Engineer: How does a minibinder grip a site that mixes greasy side chains with arginines and polar loops? The target is a WbqC-like family protein from Pseudomonadota.

Target sequence: MNLAVMQPYLFPYIGYFQLIYASDLFLVYDDVSYIKQGYINRNSILSPNGVCRFTVPVPGASSNKLISDLEFSKDVTRVLRTIVQSYSKAPFFEKIFPLIERILTKEDRSIASICIESYGAIFSYLGVTRHFMKTSDLEYERSASARERLLALCHQFEADCYINAPGGRALYSDIEFAEKGVVLKFIESQPVQYNQGASEFVPNLSIIDALMNCSPDQVVSLFRQYELN

Starting binder: MKMTAAEAREALRAKGLPEAYQDAVVRAMEKLGVELDPRQLEQLEEYVLTSFGPPNEIPQGSDGFLLHVVAMIAMRGASEEEIQRIMERLR

This is the structural model for those sequences.
Amino acid sequence: MNLAVMQPYLFPYIGYFQLIYASDLFLVYDDVSYIKQGYINRNSILSPNGVCRFTVPVPGASSNKLISDLEFSKDVTRVLRTIVQSYSKAPFFEKIFPLIERILTKEDRSIASICIESYGAIFSYLGVTRHFMKTSDLEYERSASARERLLALCHQFEADCYINAPGGRALYSDIEFAEKGVVLKFIESQPVQYNQGASEFVPNLSIIDALMNCSPDQVVSLFRQYELN
Amino acid sequence: MKMTAAEAREALRAKGLPEAYQDAVVRAMEKLGVELDPRQLEQLEEYVLTSFGPPNEIPQGSDGFLLHVVAMIAMRGASEEEIQRIMERLR
């Protein structure tokens, strides 16, 4: 069983979705401190005038608060307008925009709940089933170091393999995971391309860009373009 | 209680973290001119393990990535003047 544990990101780039796709269980790590200027509530899309950022505000955000204690703003008018202006002529706009609007206007504004709703809705649209849980809903040893907490989650779910993003490579010892019976692997996204329009391809935008421009089968094909090392 | 880069290295070594990580944290702290407390060191480890940002905005897998994460953590609760200095050194 493959496990991954990542902070909740709203409409993250395709590499994040490749990690979800590679996992049998994806834990949304919301019982940790919120760090400003991260990627929980913002990302980039492609407008006719070039790369455009969107942000969904998080009122009262502070590094003294857990992600599970914070909510996205109810005011999503600017974000929705930006998405319409960028993608109203995209091949799959009529299918994708209602899905995005439903996610962004969900009554429960908790960050993890909206992010999990978005992952589930996107995979349901693609005809793929994936499993999510919030770490804030789990009982596990939280007083240990970050690495020890991840190993405790691996043990609790009987994971044979833990898959991590490349940035964590410097922090892990393969021996430490192997001693606990867990194979440690790192996901590496292969270069992906798809038809974005007439200009040069802009990689690593929000998943919104791929969904607007690609059929469901094409998106699933893009999700497979990674290696585990 | 805030630690210098040398004190942070010792704390990281005591936790059994890899030497390459210790070196990268020290280089980042020295480049930014910042000190971190033990809670901030734990937040750094936690963020590095559980974040997955787009490569075209933050360089992945090297000193560049860690430098940005140390800057973000050091700016927590910092004055506007300290934030501006960190942002300038980050560039």

Analyst: The structures and binding effects here are all computed, so experiments might show something different.

Engineer: Binder Leu49 touches target Ala146, Arg147, Leu150, Leu171 and Tyr172, Ser51 makes little contact, and Pro54 meets target Tyr13 and Tyr39. What is the net effect of leucine 49 to methionine, serine 51 to methionine and proline 54 to isoleucine?

Analyst: None is predicted, so the baseline, our best design so far, stays. Met49 contacts target Tyr29, Leu150 and Tyr172, Met51 gains a backbone hydrogen bond, and Ile54 disengages. Gains and losses may cancel.

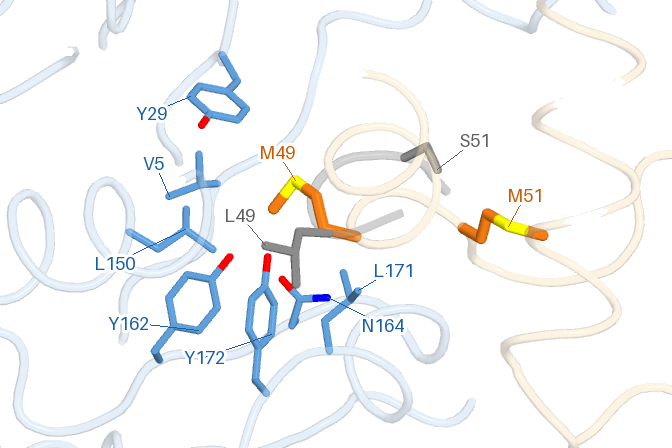
Leucine 49 and serine 51 to methionine, old side chains gray and new orange, with target Tyr29, Leu150 and Tyr172 blue. Here and below, any dashes link polar atoms that lie close in one sampled model; the discussion ignores those that don't recur across predictions.

Engineer: Binder Glu46 hydrogen-bonds to target Tyr29 and pairs with target Arg149. Does glutamate 46 to arginine help, or is it a liability?

Analyst: It's a severe predicted liability, with no reliable pose. Two facing arginines probably repel.

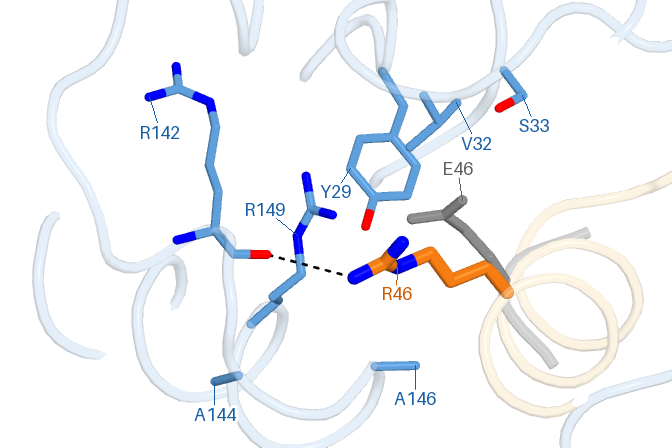
Glutamate 46 to arginine, with target Tyr29 and Arg149.

Engineer: True or false: leucine 49 to glutamate, against target Leu150, Leu171 and Tyr172, boosts affinity.

Analyst: False; predicted affinity plunges, and the binder's placement becomes uncertain. Burying a charge among those hydrophobic groups is probably costly.

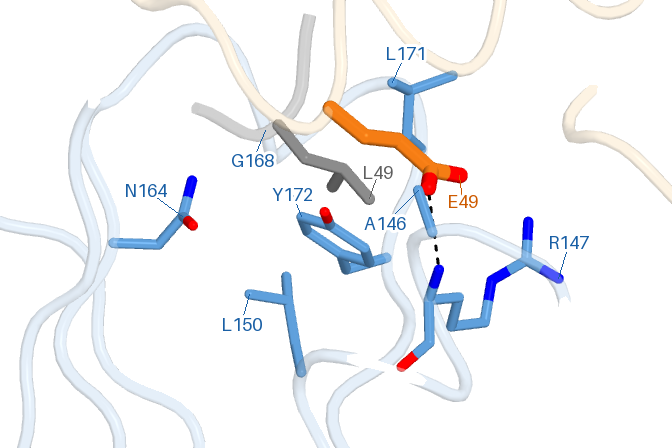
Leucine 49 to glutamate, with target Leu150, Leu171 and Tyr172.

Engineer: Binder Glu45 pairs with target Arg147, Thr50 hydrogen-bonds to target Gln7, and Pro55 rests on target Tyr13. What comes of glutamate 45 to tryptophan, threonine 50 to tryptophan and proline 55 to glutamine?

Analyst: A large predicted loss, without a dependable pose. The tryptophans may crowd the site, but no mutation can be singled out.

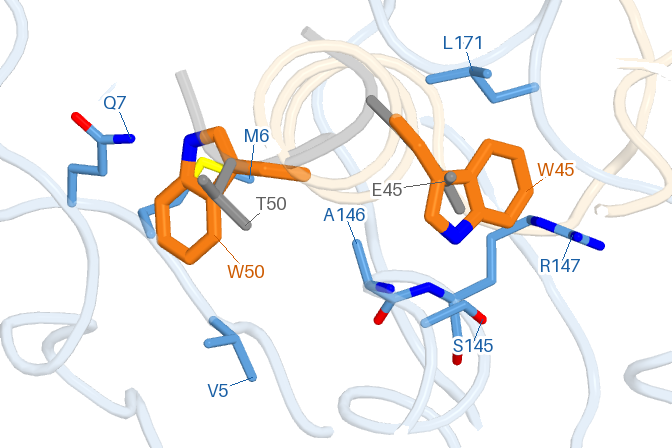
Threonine 50 and glutamate 45 to tryptophan, overlaid on the earlier pose, with target Gln7 and Arg147.

Engineer: Thr50 also lies against target Tyr29 and Leu150. Does threonine 50 to glutamate help or hurt?

Analyst: It hurts predicted binding badly, and no convincing pose emerges. This spot seems ill suited to a longer, charged side chain.

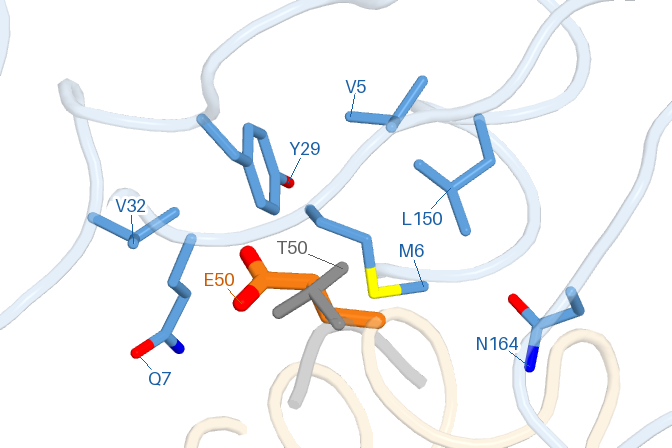
Threonine 50 to glutamate, overlaid on the earlier pose, with target Gln7, Tyr29 and Leu150.

Engineer: Binder Glu46 pairs with target Arg149, Gly53 grazes target Tyr39, and Phe65 meets target Gly167. True or false: glutamate 46 to methionine, glycine 53 to proline and phenylalanine 65 to tyrosine raise affinity.

Analyst: True, predicted affinity rises, and this becomes the baseline. Met46 lies against target Arg149 without a salt bridge, Pro53 contacts target Tyr39, and Tyr65 has no stable partner. Proline may stiffen the loop, though its contribution isn't isolated.

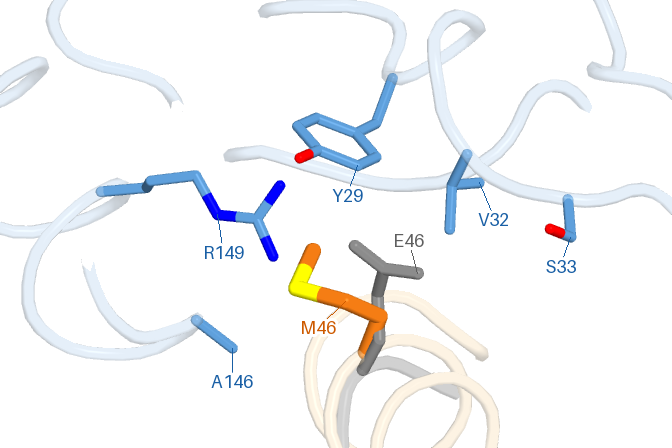
Glutamate 46 to methionine, with target Tyr29, Val32 and Arg149.

Engineer: Binder Pro18 touches target Leu171, while Thr50 and Asn56 hydrogen-bond to target Gln7 and Asn204. What is the net effect of proline 18 to aspartate, threonine 50 to tyrosine and asparagine 56 to phenylalanine?

Analyst: A predicted loss, with a shifted pose. Asp18 pairs with target Arg147 but nears target Glu176, Tyr50 keeps only the backbone bond to Gln7, and Phe56 loses asparagine's hydrogen bonds. Any of these could contribute.

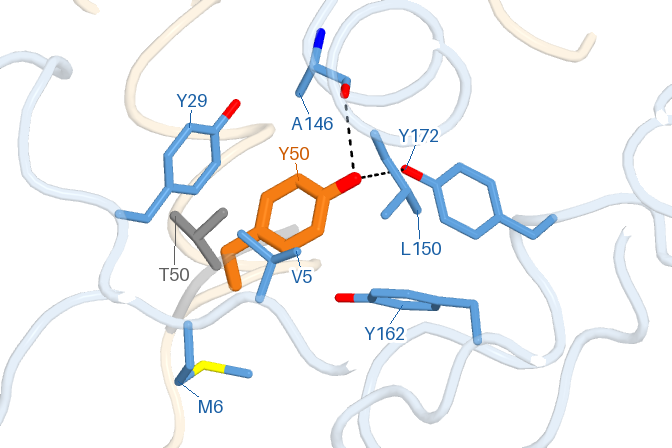
Threonine 50 to tyrosine, with target Tyr29, Ala146 and Leu150.

Engineer: Binder Met46 touches target Tyr29, Val32, Ala146 and Arg149. Is methionine 46 to glutamate an improvement or a liability?

Analyst: A predicted improvement, and the new baseline. The salt bridge to Arg149 returns, likely explaining it. The earlier gain therefore seems due to Pro53, Tyr65 or both.

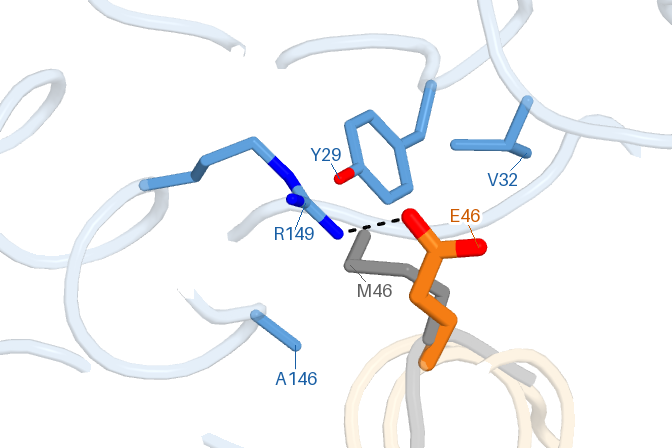
Methionine 46 to glutamate, with target Val32 and Arg149.

Engineer: Binder Arg76, in a loop, touches target Ser63. True or false: arginine 76 to proline boosts affinity.

Analyst: True, modelled affinity goes up, and Pro76 joins the baseline. The backbones of binder Met75 and Pro76 now hydrogen-bond to target Gln37, and binder Gln43 bonds to target Ser33. Proline may hold the loop in a suitable shape.

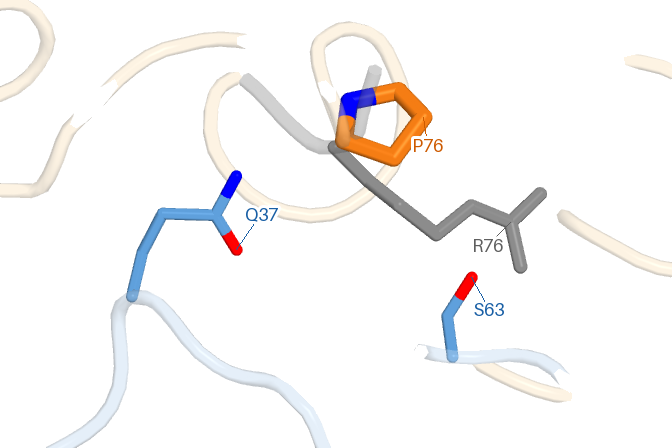
Arginine 76 to proline, with target Gln37 and Ser63.

Engineer: Binder Phe52 nestles among target Met6, Tyr13, Tyr16, Leu19, Pro166 and Ile187. What does phenylalanine 52 to proline do overall?

Analyst: It weakens predicted binding. Pro52 makes backbone hydrogen bonds but packs against only target Met6 and Ala165, probably leaving the pocket underfilled.

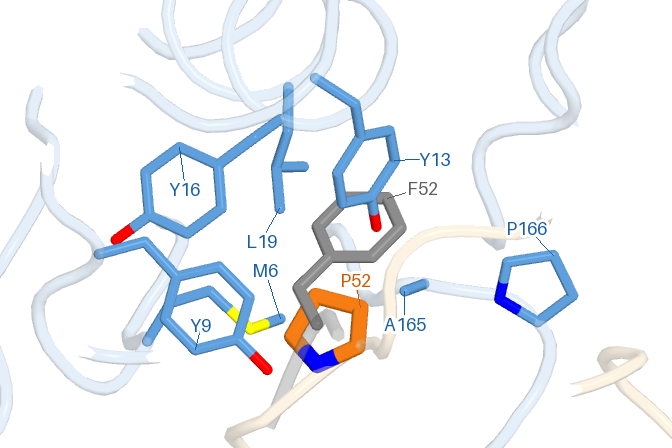
Phenylalanine 52 to proline, with target Met6, Tyr13 and Tyr16.

Engineer: Binder Arg39 hydrogen-bonds to target Ser63 and Asn64, Glu45 pairs with target Arg147, and Ala78's backbone bonds to target Gln37. Do arginine 39 to isoleucine, glutamate 45 to aspartate and alanine 78 to arginine help or hurt?

Analyst: Neither; the mutant is predicted neutral and isn't kept. Ile39 and Asp45 lose those links, while Arg78 keeps the backbone bond. New contacts with target Leu171 and Tyr172 may compensate.

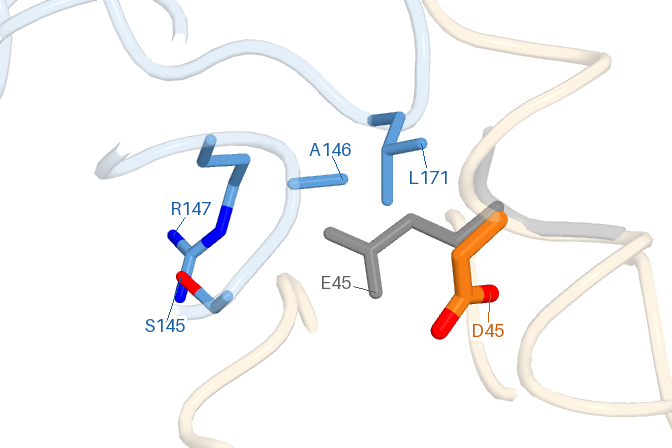
Glutamate 45 to aspartate, with target Arg147 and Leu171.

Engineer: Binder Glu57 touches target Tyr39 and pairs with target Arg53. True or false: glutamate 57 to leucine raises affinity.

Analyst: False; predicted affinity stays level. Leu57 rests against both residues, perhaps offsetting the lost salt bridge.

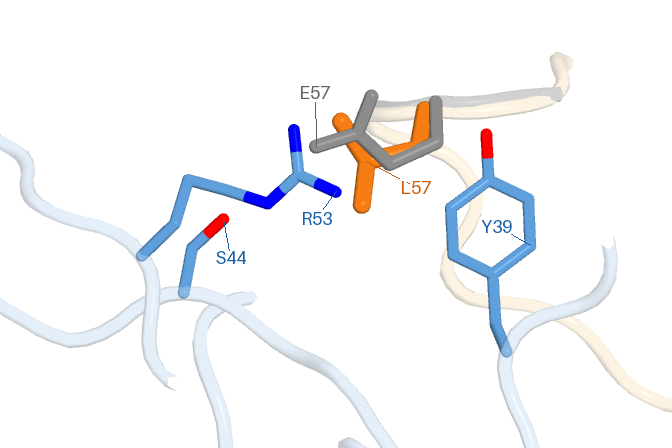
Glutamate 57 to leucine, with target Tyr39 and Arg53.

Engineer: Binder Ser79 only brushes target Gln37. What is the net effect of serine 79 to alanine?

Analyst: None is predicted. Ala79 is equally peripheral, so the hydroxyl appears dispensable.

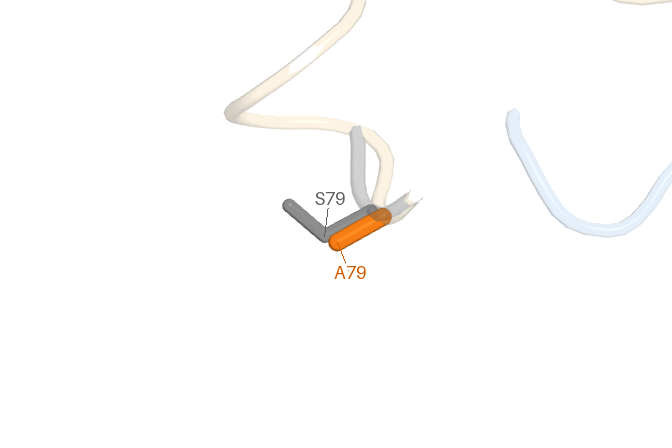
Serine 79 to alanine, with no target residue close enough to draw.

Engineer: Binder Lys15 hydrogen-bonds through its backbone to target Arg147. Is lysine 15 to arginine a benefit or a liability?

Analyst: Neither, by prediction. Arg15 keeps that bond, which presumably depends little on the side chain.

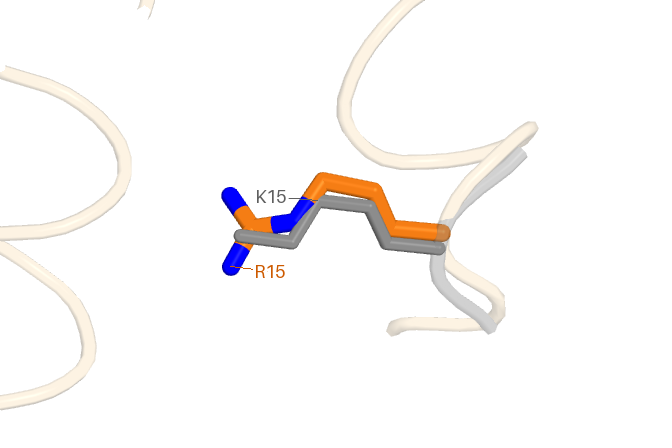
Lysine 15 to arginine, with no target residue within drawing range.

Engineer: Binder Tyr21 leans on target Leu171. True or false: tyrosine 21 to leucine boosts affinity.

Analyst: False; computed affinity goes down. Leu21 still touches Leu171, and binder Glu80 loses contact with target Gln37. The contacts don't clearly explain the drop.

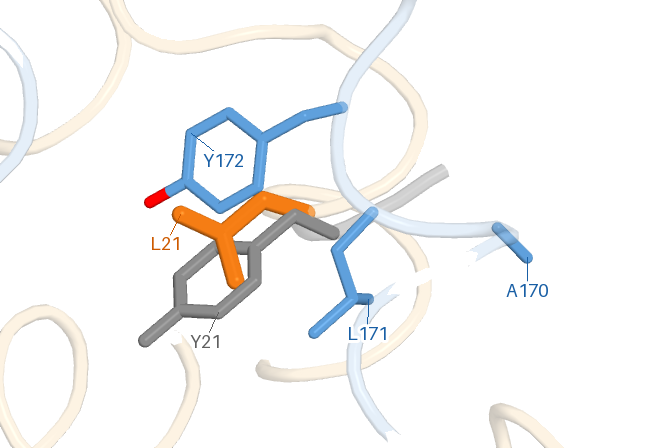
Tyrosine 21 to leucine, with target Ala170, Leu171 and Tyr172.

Engineer: Binder Leu17 touches target Arg147, Pro53 now only skims the target, and Ile83 meets target Gln37. What follows from leucine 17 to tyrosine, proline 53 to tryptophan and isoleucine 83 to serine?

Analyst: A predicted net loss. Tyr17 adds target Leu171 and Trp53 meets target Tyr39, but Ser83 disengages. Binder Glu45 loses its salt bridge and binder Phe52 its backbone bond, possibly outweighing the added packing.

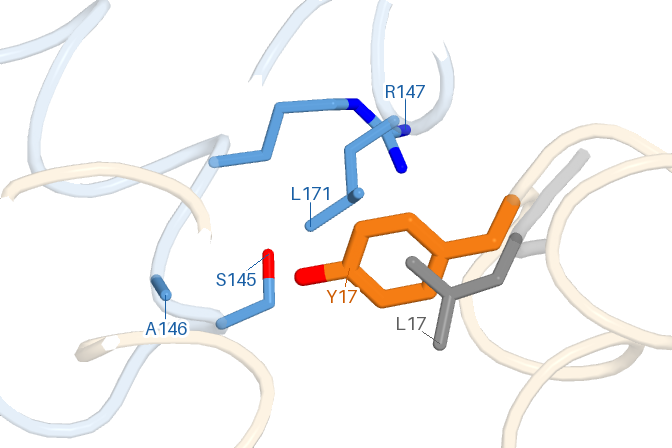
Leucine 17 to tyrosine, with target Arg147 and Leu171.

Engineer: Binder Thr4 has no lasting contact, Arg39 bonds to target Ser63 and Asn64, and Phe52 fills its pocket. Do threonine 4 to serine, arginine 39 to glutamate and phenylalanine 52 to proline help or hurt?

Analyst: They hurt predicted binding. Ser4 stays uninvolved, Glu39 loses both bonds, and Pro52 sheds most pocket contacts. That proline is harmful alone, making it the likeliest cause.

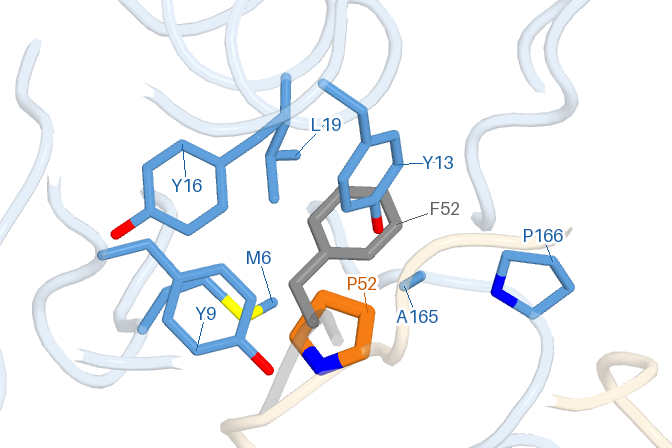
Phenylalanine 52 to proline, with target Met6, Leu19 and Ala165.

Engineer: Binder Leu17, Arg39 and Ile73 contact target Arg147, Asn64 and Ile35, respectively. True or false: leucine 17 to phenylalanine, arginine 39 to glutamine and isoleucine 73 to leucine raise affinity.

Analyst: False; predicted affinity falls. Phe17 adds target Leu171, Leu73 keeps target Ile35, and Gln39 loses arginine's hydrogen bonds. An earlier mutant loses those without a net penalty, so the cause is unclear.

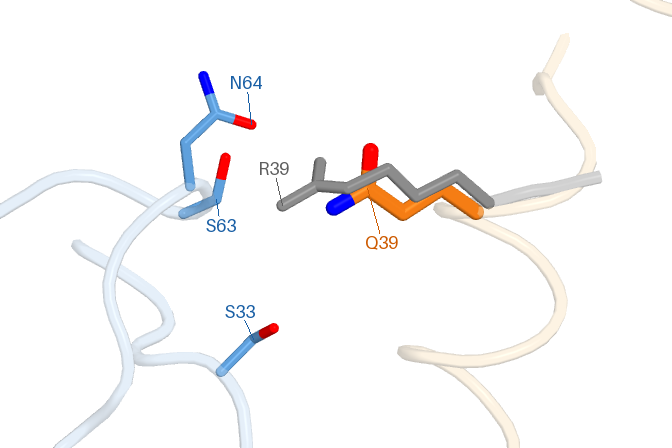
Arginine 39 to glutamine, with target Ser63 and Asn64.

Engineer: Which design ranks best overall?

Analyst: The one carrying glycine 53 to proline, phenylalanine 65 to tyrosine and arginine 76 to proline. Its predicted binding is far better than the start's, with a confidently modelled interface.

Final binder: MKMTAAEAREALRAKGLPEAYQDAVVRAMEKLGVELDPRQLEQLEEYVLTSFPPPNEIPQGSDGYLLHVVAMIAMPGASEEEIQRIMERLR

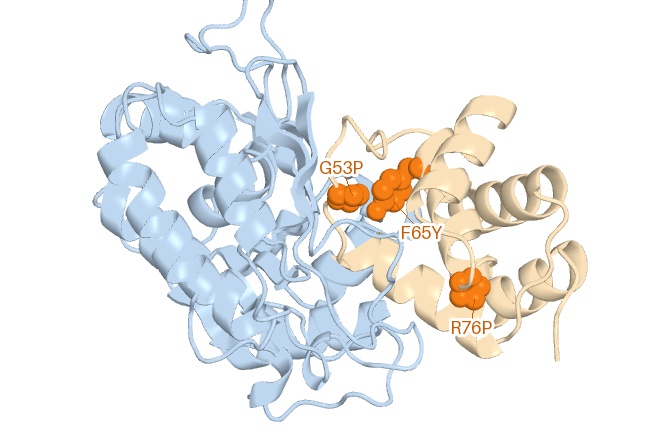
The final complex, target pale blue and binder pale orange, with side chains differing from the start as orange spheres.

Engineer: What does this target want from a binder?

Analyst: The predictions favor an interface centered on the binder's third helix and the following loop. They favor glutamate at 46 facing target Arg149, a hydrophobic side chain at 49 against target Leu150 and Tyr172, compact threonine at 50 bonding to target Gln7, and phenylalanine at 52 filling the hydrophobic pocket.

Around that core, they favor binder Tyr21, Pro76 beside target Gln37, and Pro53 with Tyr65, whose separate contributions are unknown. Binder positions 15, 57 and 79 tolerate the substitutions tried. The predictions argue against positive charge at 46, negative charge at 49 or 50, and proline at 52. Large rings at 50 also look risky, though they appear only alongside other mutations.